# Editing an antibody Fv against a helix-turn-helix protein

The target is a helix-turn-helix (HTH) domain-containing protein from Thermoplasmata.

Target sequence: MKNYLELSDIFHEKSMEERMVDLASRFKVYRKKAKLTQLELADRSGVSYGSIKRFERTGRISLESLWQLASAVGCDDQLDRIFSAPPLTADDLRG

Starting design: VH: EVQLVESGAEVKKPGSSVKVSCKASGGTFSSSQFSWVRQAPGQGLEWMGRITLFLGLARYAQKFQGRVTITADESTSTAYMELSSLRSEDTAVYYCARRNVKDGGGGLYYWGQGTTVTVSS VL: QSALTQPASVSGSLGQSVTISCTGTSSDIGDGDDVSWYQQHPGKAPNLMIYDTKRASGVSNRFSGSKSGNTASLTISGLQAEDEADYYCSSYDDNNKLVFGGGTKLTVL

The two are predicted to dock like this:
Amino acid sequence: MKNYLELSDIFHEKSMEERMVDLASRFKVYRKKAKLTQLELADRSGVSYGSIKRFERTGRISLESLWQLASAVGCDDQLDRIFSAPPLTADDLRG
Amino acid sequence: EVQLVESGAEVKKPGSSVKVSCKASGGTFSSSQFSWVRQAPGQGLEWMGRITLFLGLARYAQKFQGRVTITADESTSTAYMELSSLRSEDTAVYYCARRNVKDGGGGLYYWGQGTTVTVSS
Amino acid sequence: QSALTQPASVSGSLGQSVTISCTGTSSDIGDGDDVSWYQQHPGKAPNLMIYDTKRASGVSNRFSGSKSGNTASLTISGLQAEDEADYYCSSYDDNNKLVFGGGTKLTVL
């Protein structure tokens, strides 16, 4: 009988779905700091009210809609930074 | 309390353009969206597109892409829809509409009275 | 692009209930998108009745909305003569574009 725990059992690795919900929670903070209801955000962003509700509940959203939401709360520059760092090379790893 | 008043009826020849205006009063103009919806005689409602004023972003139904331009003028609180290369099947009533941020969810709560555009030779 | 399907017509007698269906895909109705219902009398602009299963302000409690799977429903109870009108559903597609159903003519017998 095995007497050890698998590493995944010890560390609560977040699933993609959990990470998407966490993103939506961080976005909700931005929306509330901007003092916007979800419906006001829909008017500002051009993203449907239903899509905003789904995003804040589940994290599911299209990339284009996410850019529109970020633009409406003034943080689309954060999306520009995704993949902006150079990829590591063998030389980088050697130092 | 928001009211949308559209420009008057128009008779146009095929191949020409029409520009319908929609003047808004009451409420906040600059953070709003304006949709344009048309209805040909005896037919259903057809969404043409919208403008999202805060981002300056217009979106159009595929059917009208390339023929429709939706704009707004904040200084006069007026939205516009221009349809070019008119054909007889463009004969319709053209409505402007917008949402109510306090009621109606994602629905079009406020409607203009409609502008009849007739395209005939 | 998805279409919303409504029956072309429905009928009911005074005092009865009728239900009008609106069927789309999961991207149009099922997964979080709000369905709206409009009433339109001849020669008039549409009037918003239901949004996300809720009644708009001033709308009689005889009108109710529901949603199950990819189908939204408008139910009108206690039919009255003035309920005779065209009814449209709407929702948003994956590109945030508004889509109307084809419309349903309600005849009150």
């Amino acid at each position: 009988m095995k007497n050890y725990l698998e590493l995944s059992d010890i560390f609560h690795e977040k699933s993609m779905e959990e990470r998407m919900v966490d993103l939506a929670s961080r976005f909700k903070v931005y929306r509330k700091k901007a003092k916007l209801t979800q419906l006001e955000l829909a008017d500002r962003s051009g993203v449907s009210y239903g899509s905003i509700k789904r995003f804040e509940r589940t994290g599911r959203i299209s990339l284009e809609s996410l850019w529109q939401l970020a633009s409406a709360v003034g943080c689309d520059d954060q999306l520009d930074r995704i993949f902006s760092a150079p990829p590591l090379t063998a030389d980088d790893l050697r130092g | 309390e928001v009211q949308l008043v559209e420009s008057g009826a128009e008779v146009k020849k095929p191949g020409s353009s029409v520009k319908v205006s929609c003047k808004a009063s009451g409420g906040t103009f600059s953070s709003s969206q304006f949709s344009w919806v048309r209805q040909a005689p005896g037919q259903g409602l057809e969404w043409m597109g919208r403008i999202t004023l805060f981002l300056g972003l217009a979106r159009y139904a595929q059917k009208f892409q390339g023929r429709v331009t939706i704009t707004a003028d904040e200084s006069t609180s007026t939205a516009y829809m221009e349809l070019s290369s008119l054909r007889s099947e463009d004969t319709a009533v053209y409505y402007c509409a917008r949402r109510n941020v306090k009621d109606g969810g994602g629905g079009l709560y406020y409607w203009g009275q409609g502008t009849t555009v007739t395209v005939s030779s | 692009q998805s279409a919303l399907t409504q029956p072309a017509s429905v009928s009911g007698s005074l005092g009865q209930s009728v239900t009008i269906s609106c069927t789309g895909t999961s991207s149009d109705i099922g997964d979080g998108d709000d369905v709206s219902w409009y009433q339109q009398h001849p020669g008039k602009a549409p009037n918003l009745m239901i949004y996300d299963t809720k009644r708009a302000s001033g709308v009689s409690n005889r009108f109710s909305g529901s949603k199950s799977g990819n189908t939204a429903s408008l139910t009108i109870s206690g039919l009255q003569a003035e309920d005779e009108a065209d009814y449209y559903c709407s929702s948003y597609d994956d590109n945030n574009k508004l889509v109307f159903g084809g419309g349903t003519k309600l005849t009150v017998l």

The site spans target helical stretches Leu39–Ser45, Tyr49–Thr58 and Glu64–Ala72, plus the Gly46–Ser48 loop. Binder residues are marked VH or VL and numbered sequentially along each chain. All structures and outcomes here are model predictions rather than measurements.

## VH Thr52→Asn and Asp103→Arg

Problem: How does the starting design respond to an amide in CDR-H2 and a reversed charge in CDR-H3?

Solution: The variant comes out behind in the prediction. VH Thr52 lies against target Arg44, Ser45 and Gly46, while VH Asp103 has no stable partner. The variant cannot be placed reliably, so its contacts are unknown.

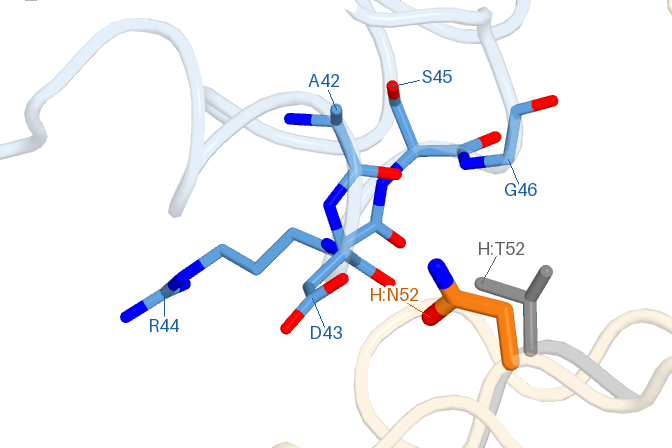
VH Thr52→Asn is overlaid on the earlier pose near target Ala42–Gly46, with the old side chain gray, the new orange and the target blue. The close-ups each come from a single predicted structure, whose polar contacts are dashed; the discussion ignores those that don't recur across predictions.

## VH Thr52→Asn

Problem: What does the asparagine do alone?

Solution: It is predicted to weaken binding greatly, leaving no dependable pose. In this background, threonine's compact, branched shape may fit target Arg44–Gly46 better.

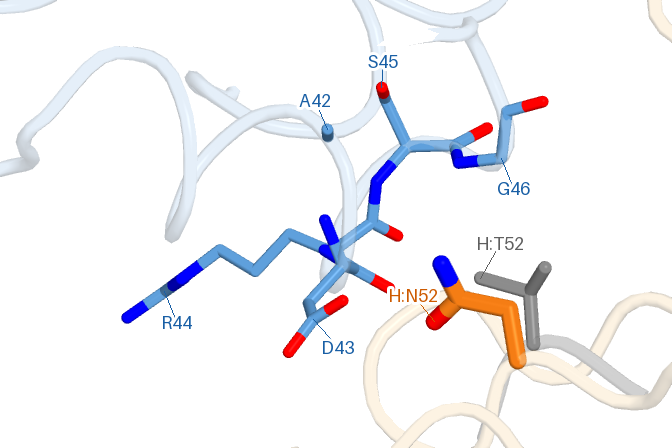
VH Thr52→Asn is laid onto the earlier pose beside target Ala42–Gly46.

## VH Ser31→Tyr

Problem: Does an aromatic ring in CDR-H1 matter?

Solution: Predicted binding stays about level. Serine only grazes target Asp43 and Arg44, whereas tyrosine rests on Arg44, apparently to little effect. The start remains the working design.

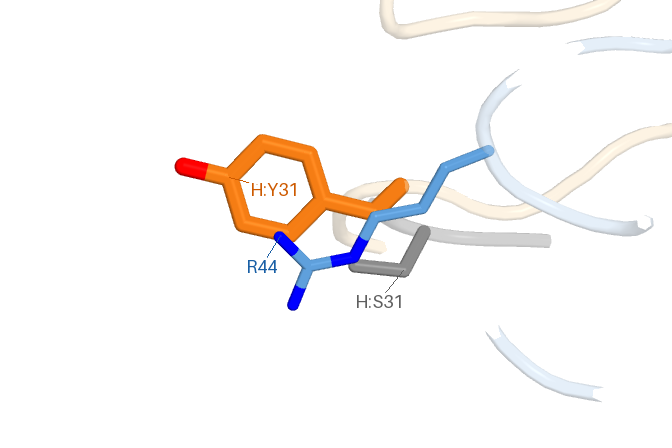
VH Ser31→Tyr appears beside target Arg44.

## VH Gly106→Lys and VL Asn96→Ser

Problem: What if CDR-H3 gains a lysine while a CDR-L3 side chain shortens?

Solution: Predicted binding falls sharply, and the pose becomes uncertain. VH Gly106 only brushes target Leu39 and Tyr49, but VL Asn96 touches target Val47 and hydrogen-bonds to Ser65 and the Ser48 backbone. Serine may not reach those partners, or lysine may crowd its loop.

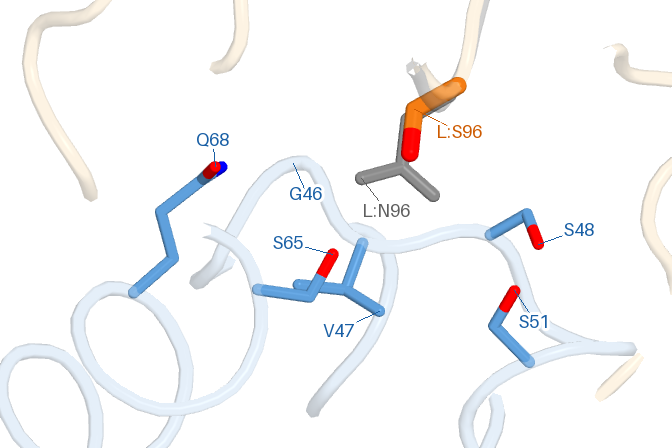
VL Asn96→Ser is overlaid on the earlier pose near target Val47, Ser48 and Ser65.

## VH Thr52→Asn and Arg99→Pro

Problem: How does the CDR-H2 asparagine fare alongside a CDR-H3 proline?

Solution: The pair is predicted to strengthen binding and enters the working design. VH Asn52 trades threonine's packing for hydrogen bonds to the backbone of target Asp43 and Arg44. VH Pro99 gives up arginine's salt bridge to target Asp43 and its contact with Ala42. VH Gln33 loses its earlier contacts with those residues, but VH Ser31 and Ser32 now hydrogen-bond to target Asp43.

Since asparagine alone falls far behind, proline makes the difference in this pairing, perhaps by letting the loops settle differently around target Asp43.

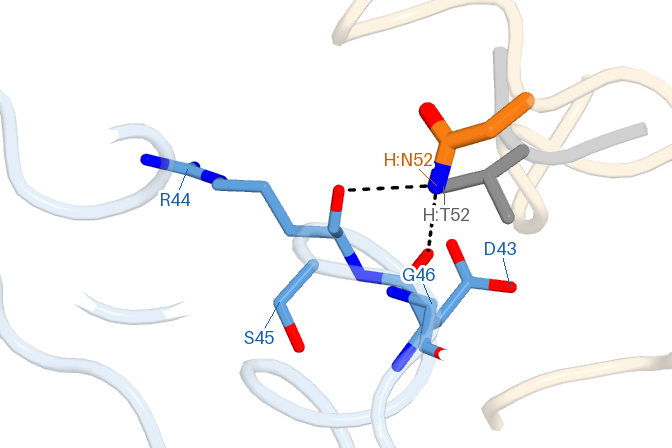
VH Thr52→Asn is shown with target Asp43–Gly46.

## VH Phe29→Ser, VL Gly32→Tyr and VL Asp34→Ala

Problem: What happens when CDR-H1 loses a ring, while CDR-L1 gains one and sheds a charge?

Solution: The variant comes out ahead in the prediction, and all three edits carry forward. VL Tyr32 keeps glycine's backbone hydrogen bond to target Lys53 and adds packing against Gly50, Lys53, Arg54 and Arg57. VL Ala34 largely loses aspartate's contact with target Tyr49, and VH position 29 has no steady contact either way.

The ring plausibly drives the gain by covering long basic side chains, though no variant isolates it. VL Lys67 also comes near target Lys53, a possible repulsion.

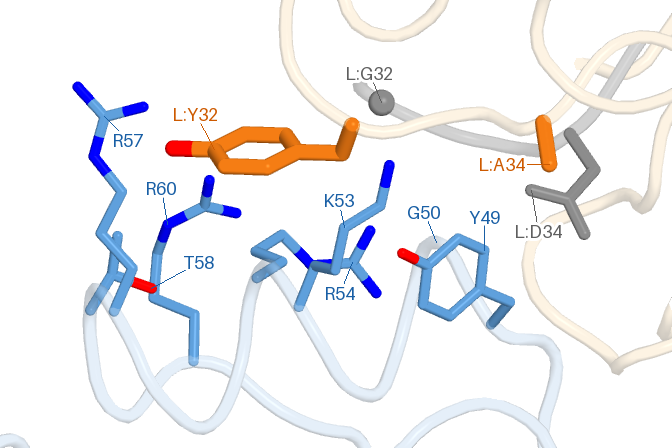
VL Gly32→Tyr and Asp34→Ala appear with target Tyr49, Gly50, Lys53, Arg54 and Arg57.

## VH Ser31→His, VH Phe54→Gln and VL Asn96→Gln

Problem: What do a CDR-H1 histidine and glutamines in CDR-H2 and CDR-L3 bring?

Solution: They are predicted to weaken binding greatly, with no trustworthy pose. At risk are the VH Ser31 bond to target Asp43, the VH Phe54 packing against target Arg44 and Ala72, and the VL Asn96 hydrogen bonds. Their shares cannot be separated.

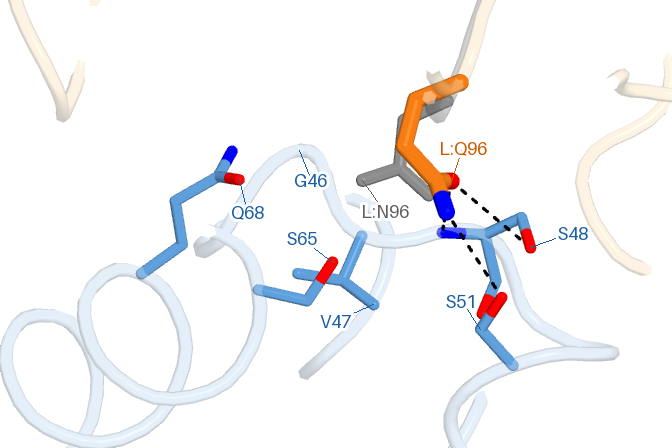
VL Asn96→Gln is shown near target Val47, Ser48 and Ser65.

## VH Ser32→Phe, VH Leu55→Tyr and VL Asp52→Leu

Problem: How do rings in CDR-H1 and CDR-H2 combine with a CDR-L2 leucine?

Solution: The prediction puts them far behind. VH Phe32 meets target Arg44 but loses serine's side-chain bond to Asp43. VH Tyr55 adds hydrogen bonds to the backbone of target Gln68 and Ala72. VL Leu52 exchanges a salt bridge with target Lys53 for contact with Tyr49. VH Asn52, VH Leu57 and VL Tyr32 also lose contacts, suggesting that the added bulk disturbs the wider fit.

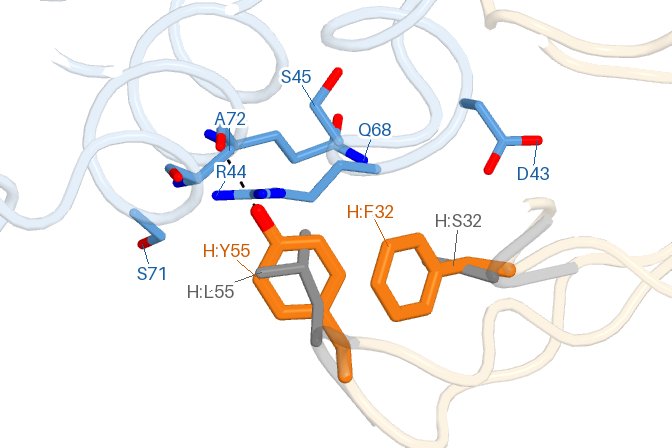
VH Leu55→Tyr and Ser32→Phe appear with target Asp43, Arg44, Gln68 and Ala72.

## VL Asn96→Trp

Problem: What does tryptophan do in CDR-L3?

Solution: Modelled binding drops steeply, and no pose is reliable. The bulky indole probably cannot reproduce asparagine's bonds to target Ser48 and Ser65.

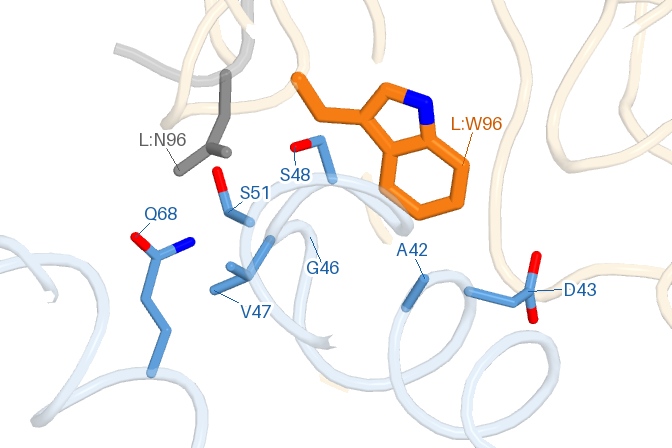
VL Asn96→Trp is shown by target Gly46, Val47 and Ser48.

## VH Gln33→Tyr, Asn52→Glu and Leu55→Gln

Problem: What follows from a CDR-H1 ring plus an acid and an amide in CDR-H2?

Solution: Binding is predicted to weaken greatly, and the placement is unresolved. In the working design, VH Gln33 and Asn52 hydrogen-bond to the target backbone around Asp43, while VH Leu55 covers target Ser45, Gln68 and Ser71. Glutamate lacks asparagine's donor group and may repel target Asp43, though any of the edits could contribute.

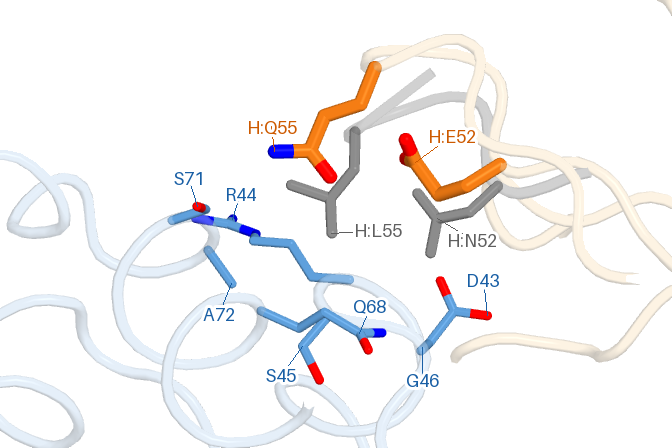
VH Leu55→Gln and Asn52→Glu are overlaid on the earlier pose near target Asp43–Gly46, Gln68 and Ser71.

## VH Gln33→Arg, VH Leu57→Ala and VL Asp33→Thr

Problem: What if CDR-H1 gains a charge, CDR-H2 loses bulk and CDR-L1 loses an acid?

Solution: This variant lands far behind in the prediction, without a settled pose. It may forfeit the VH Gln33 bond to the target Asp43 backbone or the VH Leu57 contact with target Gln68. VL Asp33 merely skims target Gly50.

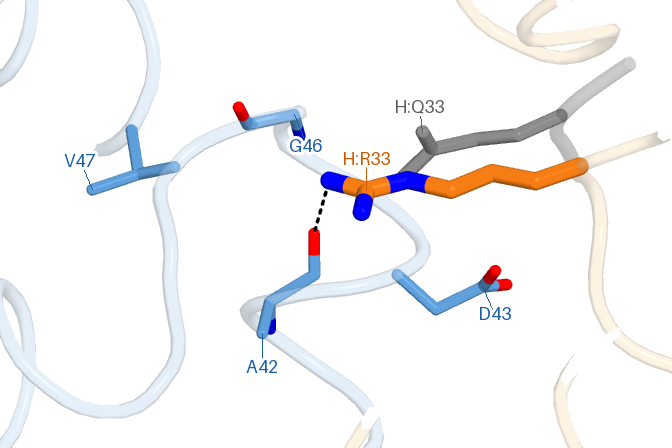
VH Gln33→Arg appears near target Ala42, Asp43, Gly46 and Val47.

## VH Ser30→Lys

Problem: Does a lysine in CDR-H1 make a difference?

Solution: The prediction is essentially unchanged, and the edit is not kept. Like serine, lysine hardly reaches target Asp43, so no salt bridge forms.

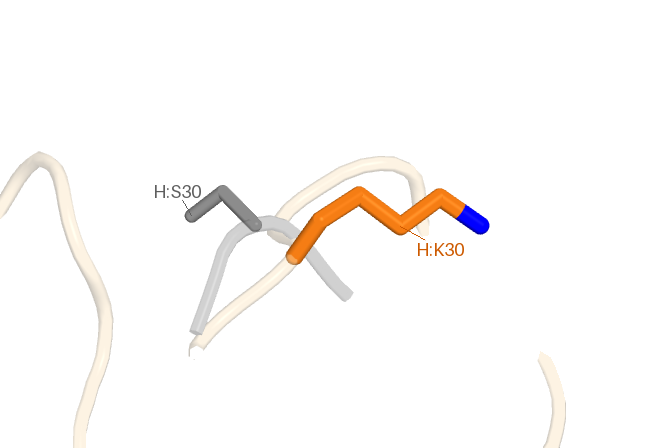
VH Ser30→Lys is shown with no target residue close enough to draw.

## VH Val101→Leu and VL Tyr51→Arg

Problem: How does a longer CDR-H3 side chain pair with a framework arginine?

Solution: Together they are predicted to weaken binding. VH Leu101 keeps valine's contacts with target Glu40 and Asp43 and adds Leu39, while VL Arg51 loses tyrosine's faint touch on target Leu39. VL Lys67 is no longer close to target Lys53. These contacts do not explain the decline.

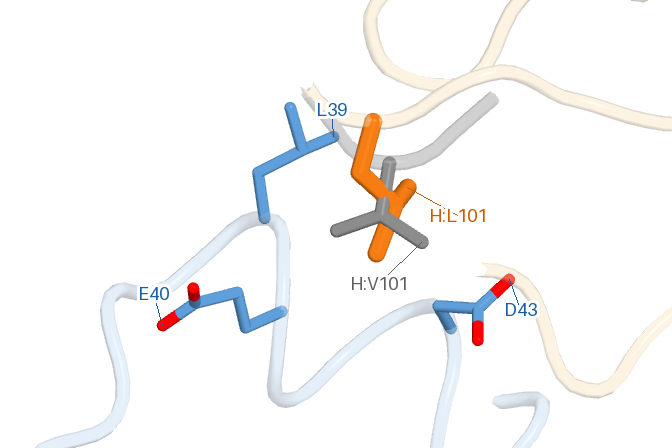
VH Val101→Leu appears with target Leu39, Glu40 and Asp43.

## VH Asn52→Arg, VH Leu55→Gln and VL Asn96→Met

Problem: What do longer, flexible side chains do in CDR-H2 and CDR-L3?

Solution: Predicted binding is much weaker, with no clear docking position. Both asparagines bond to the target backbone and VH Leu55 supplies packing, so several anchors may be lost together.

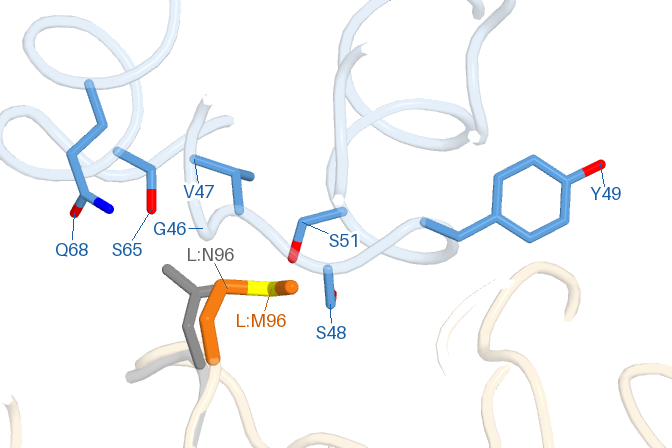
VL Asn96→Met is laid onto the earlier pose near target Val47, Ser48 and Ser65.

## VL Asn96→Phe

Problem: How does a ring smaller than tryptophan's fare in CDR-L3?

Solution: It too comes out far behind in the prediction and cannot be placed with confidence. A phenyl ring cannot replace the hydrogen bonds to target Ser48 and Ser65, a likely cause.

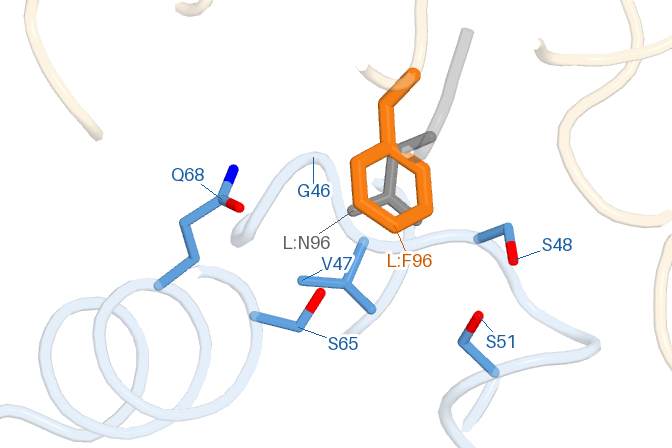
VL Asn96→Phe is shown near target Val47, Ser48 and Ser65.

## VH Asp103→Arg

Problem: What does the CDR-H3 charge reversal do by itself?

Solution: It is predicted to strengthen binding and joins the working design. Neither side chain contacts the target steadily, although VH Val101 now reaches target Leu39. The effect may be indirect, through loop shape or overall charge.

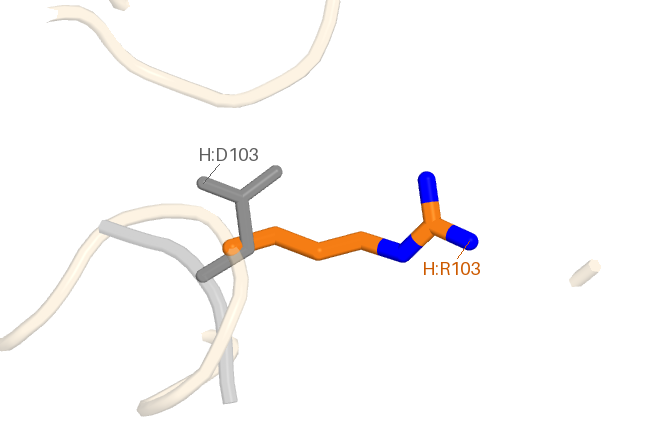
VH Asp103→Arg is shown with no target residue near enough to draw.

## VH Ser32→Met and VL Asn96→Asp

Problem: What comes of methionine in CDR-H1 and aspartate in CDR-L3?

Solution: The pair falls behind in the prediction. VL Asp96 retains asparagine's contacts and adds hydrogen bonds to target Ser48 and Ser51. VH Met32 keeps its backbone bond to target Asp43 but loses serine's side-chain bond and packing. That loss, or the cost of burying a charge, may outweigh the additions.

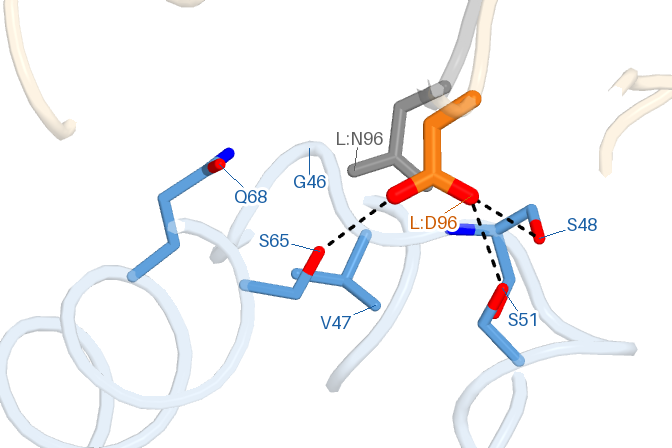
VL Asn96→Asp appears with target Val47, Ser48, Ser51 and Ser65.

## VH Phe54→Leu

Problem: What changes when leucine replaces the CDR-H2 phenylalanine?

Solution: Binding is predicted to weaken. Leucine still meets target Arg44 but misses Ala72, and VH Asn52 loses its bond to the target Asp43 backbone. The ring seems to span the two helices and steady its own loop.

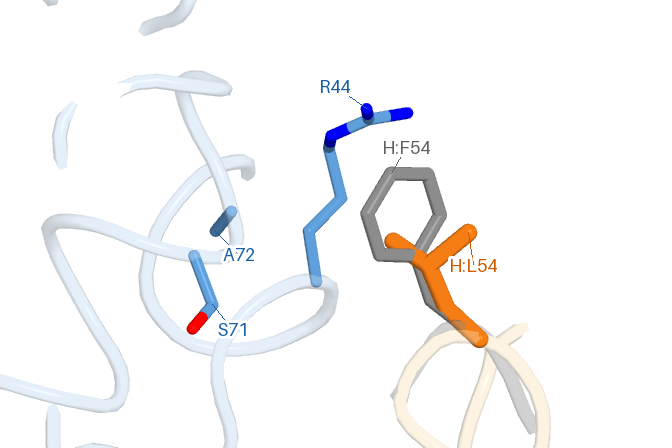
VH Phe54→Leu is shown with target Arg44, Ser71 and Ala72.

## The final design

The best design carries VH Phe29→Ser, Thr52→Asn, Arg99→Pro and Asp103→Arg, with VL Gly32→Tyr and Asp34→Ala. It comes out far ahead of the start in the prediction, with a confidently modelled interface.

Final sequence: VH: EVQLVESGAEVKKPGSSVKVSCKASGGTSSSSQFSWVRQAPGQGLEWMGRINLFLGLARYAQKFQGRVTITADESTSTAYMELSSLRSEDTAVYYCARPNVKRGGGGLYYWGQGTTVTVSS VL: QSALTQPASVSGSLGQSVTISCTGTSSDIGDYDAVSWYQQHPGKAPNLMIYDTKRASGVSNRFSGSKSGNTASLTISGLQAEDEADYYCSSYDDNNKLVFGGGTKLTVL

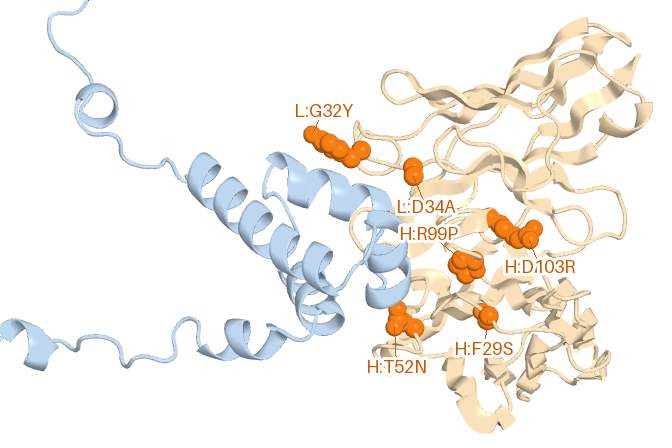
The final complex shows the target in pale blue and the binder in pale orange, with side chains that differ from the start as orange spheres.

## What this target wants from a binder

Around target Asp43 and Arg44, the predictions favor neutral hydrogen-bonding side chains: VH Ser31, Ser32, Gln33 and Asn52, the last paired with VH Pro99. At target Ser48 and Ser65 they favor the compact amide of VL Asn96.

For packing, they favor aromatic VH Phe54, supported by VH Leu55, Leu57 and Val101. The favored design also lays VL Tyr32 across target Lys53, Arg54 and Arg57, and keeps salt bridges from VL Asp52 to target Lys53 and from VH Arg59 to target Glu64.

The predictions argue against rings at VL position 96 and against trading VH Phe54 for leucine. Larger residues at VH position 32 and charges at VH position 52 also look risky, though they appear only in combinations. Extra contacts alone do not ensure a predicted gain, especially when existing hydrogen bonds are lost.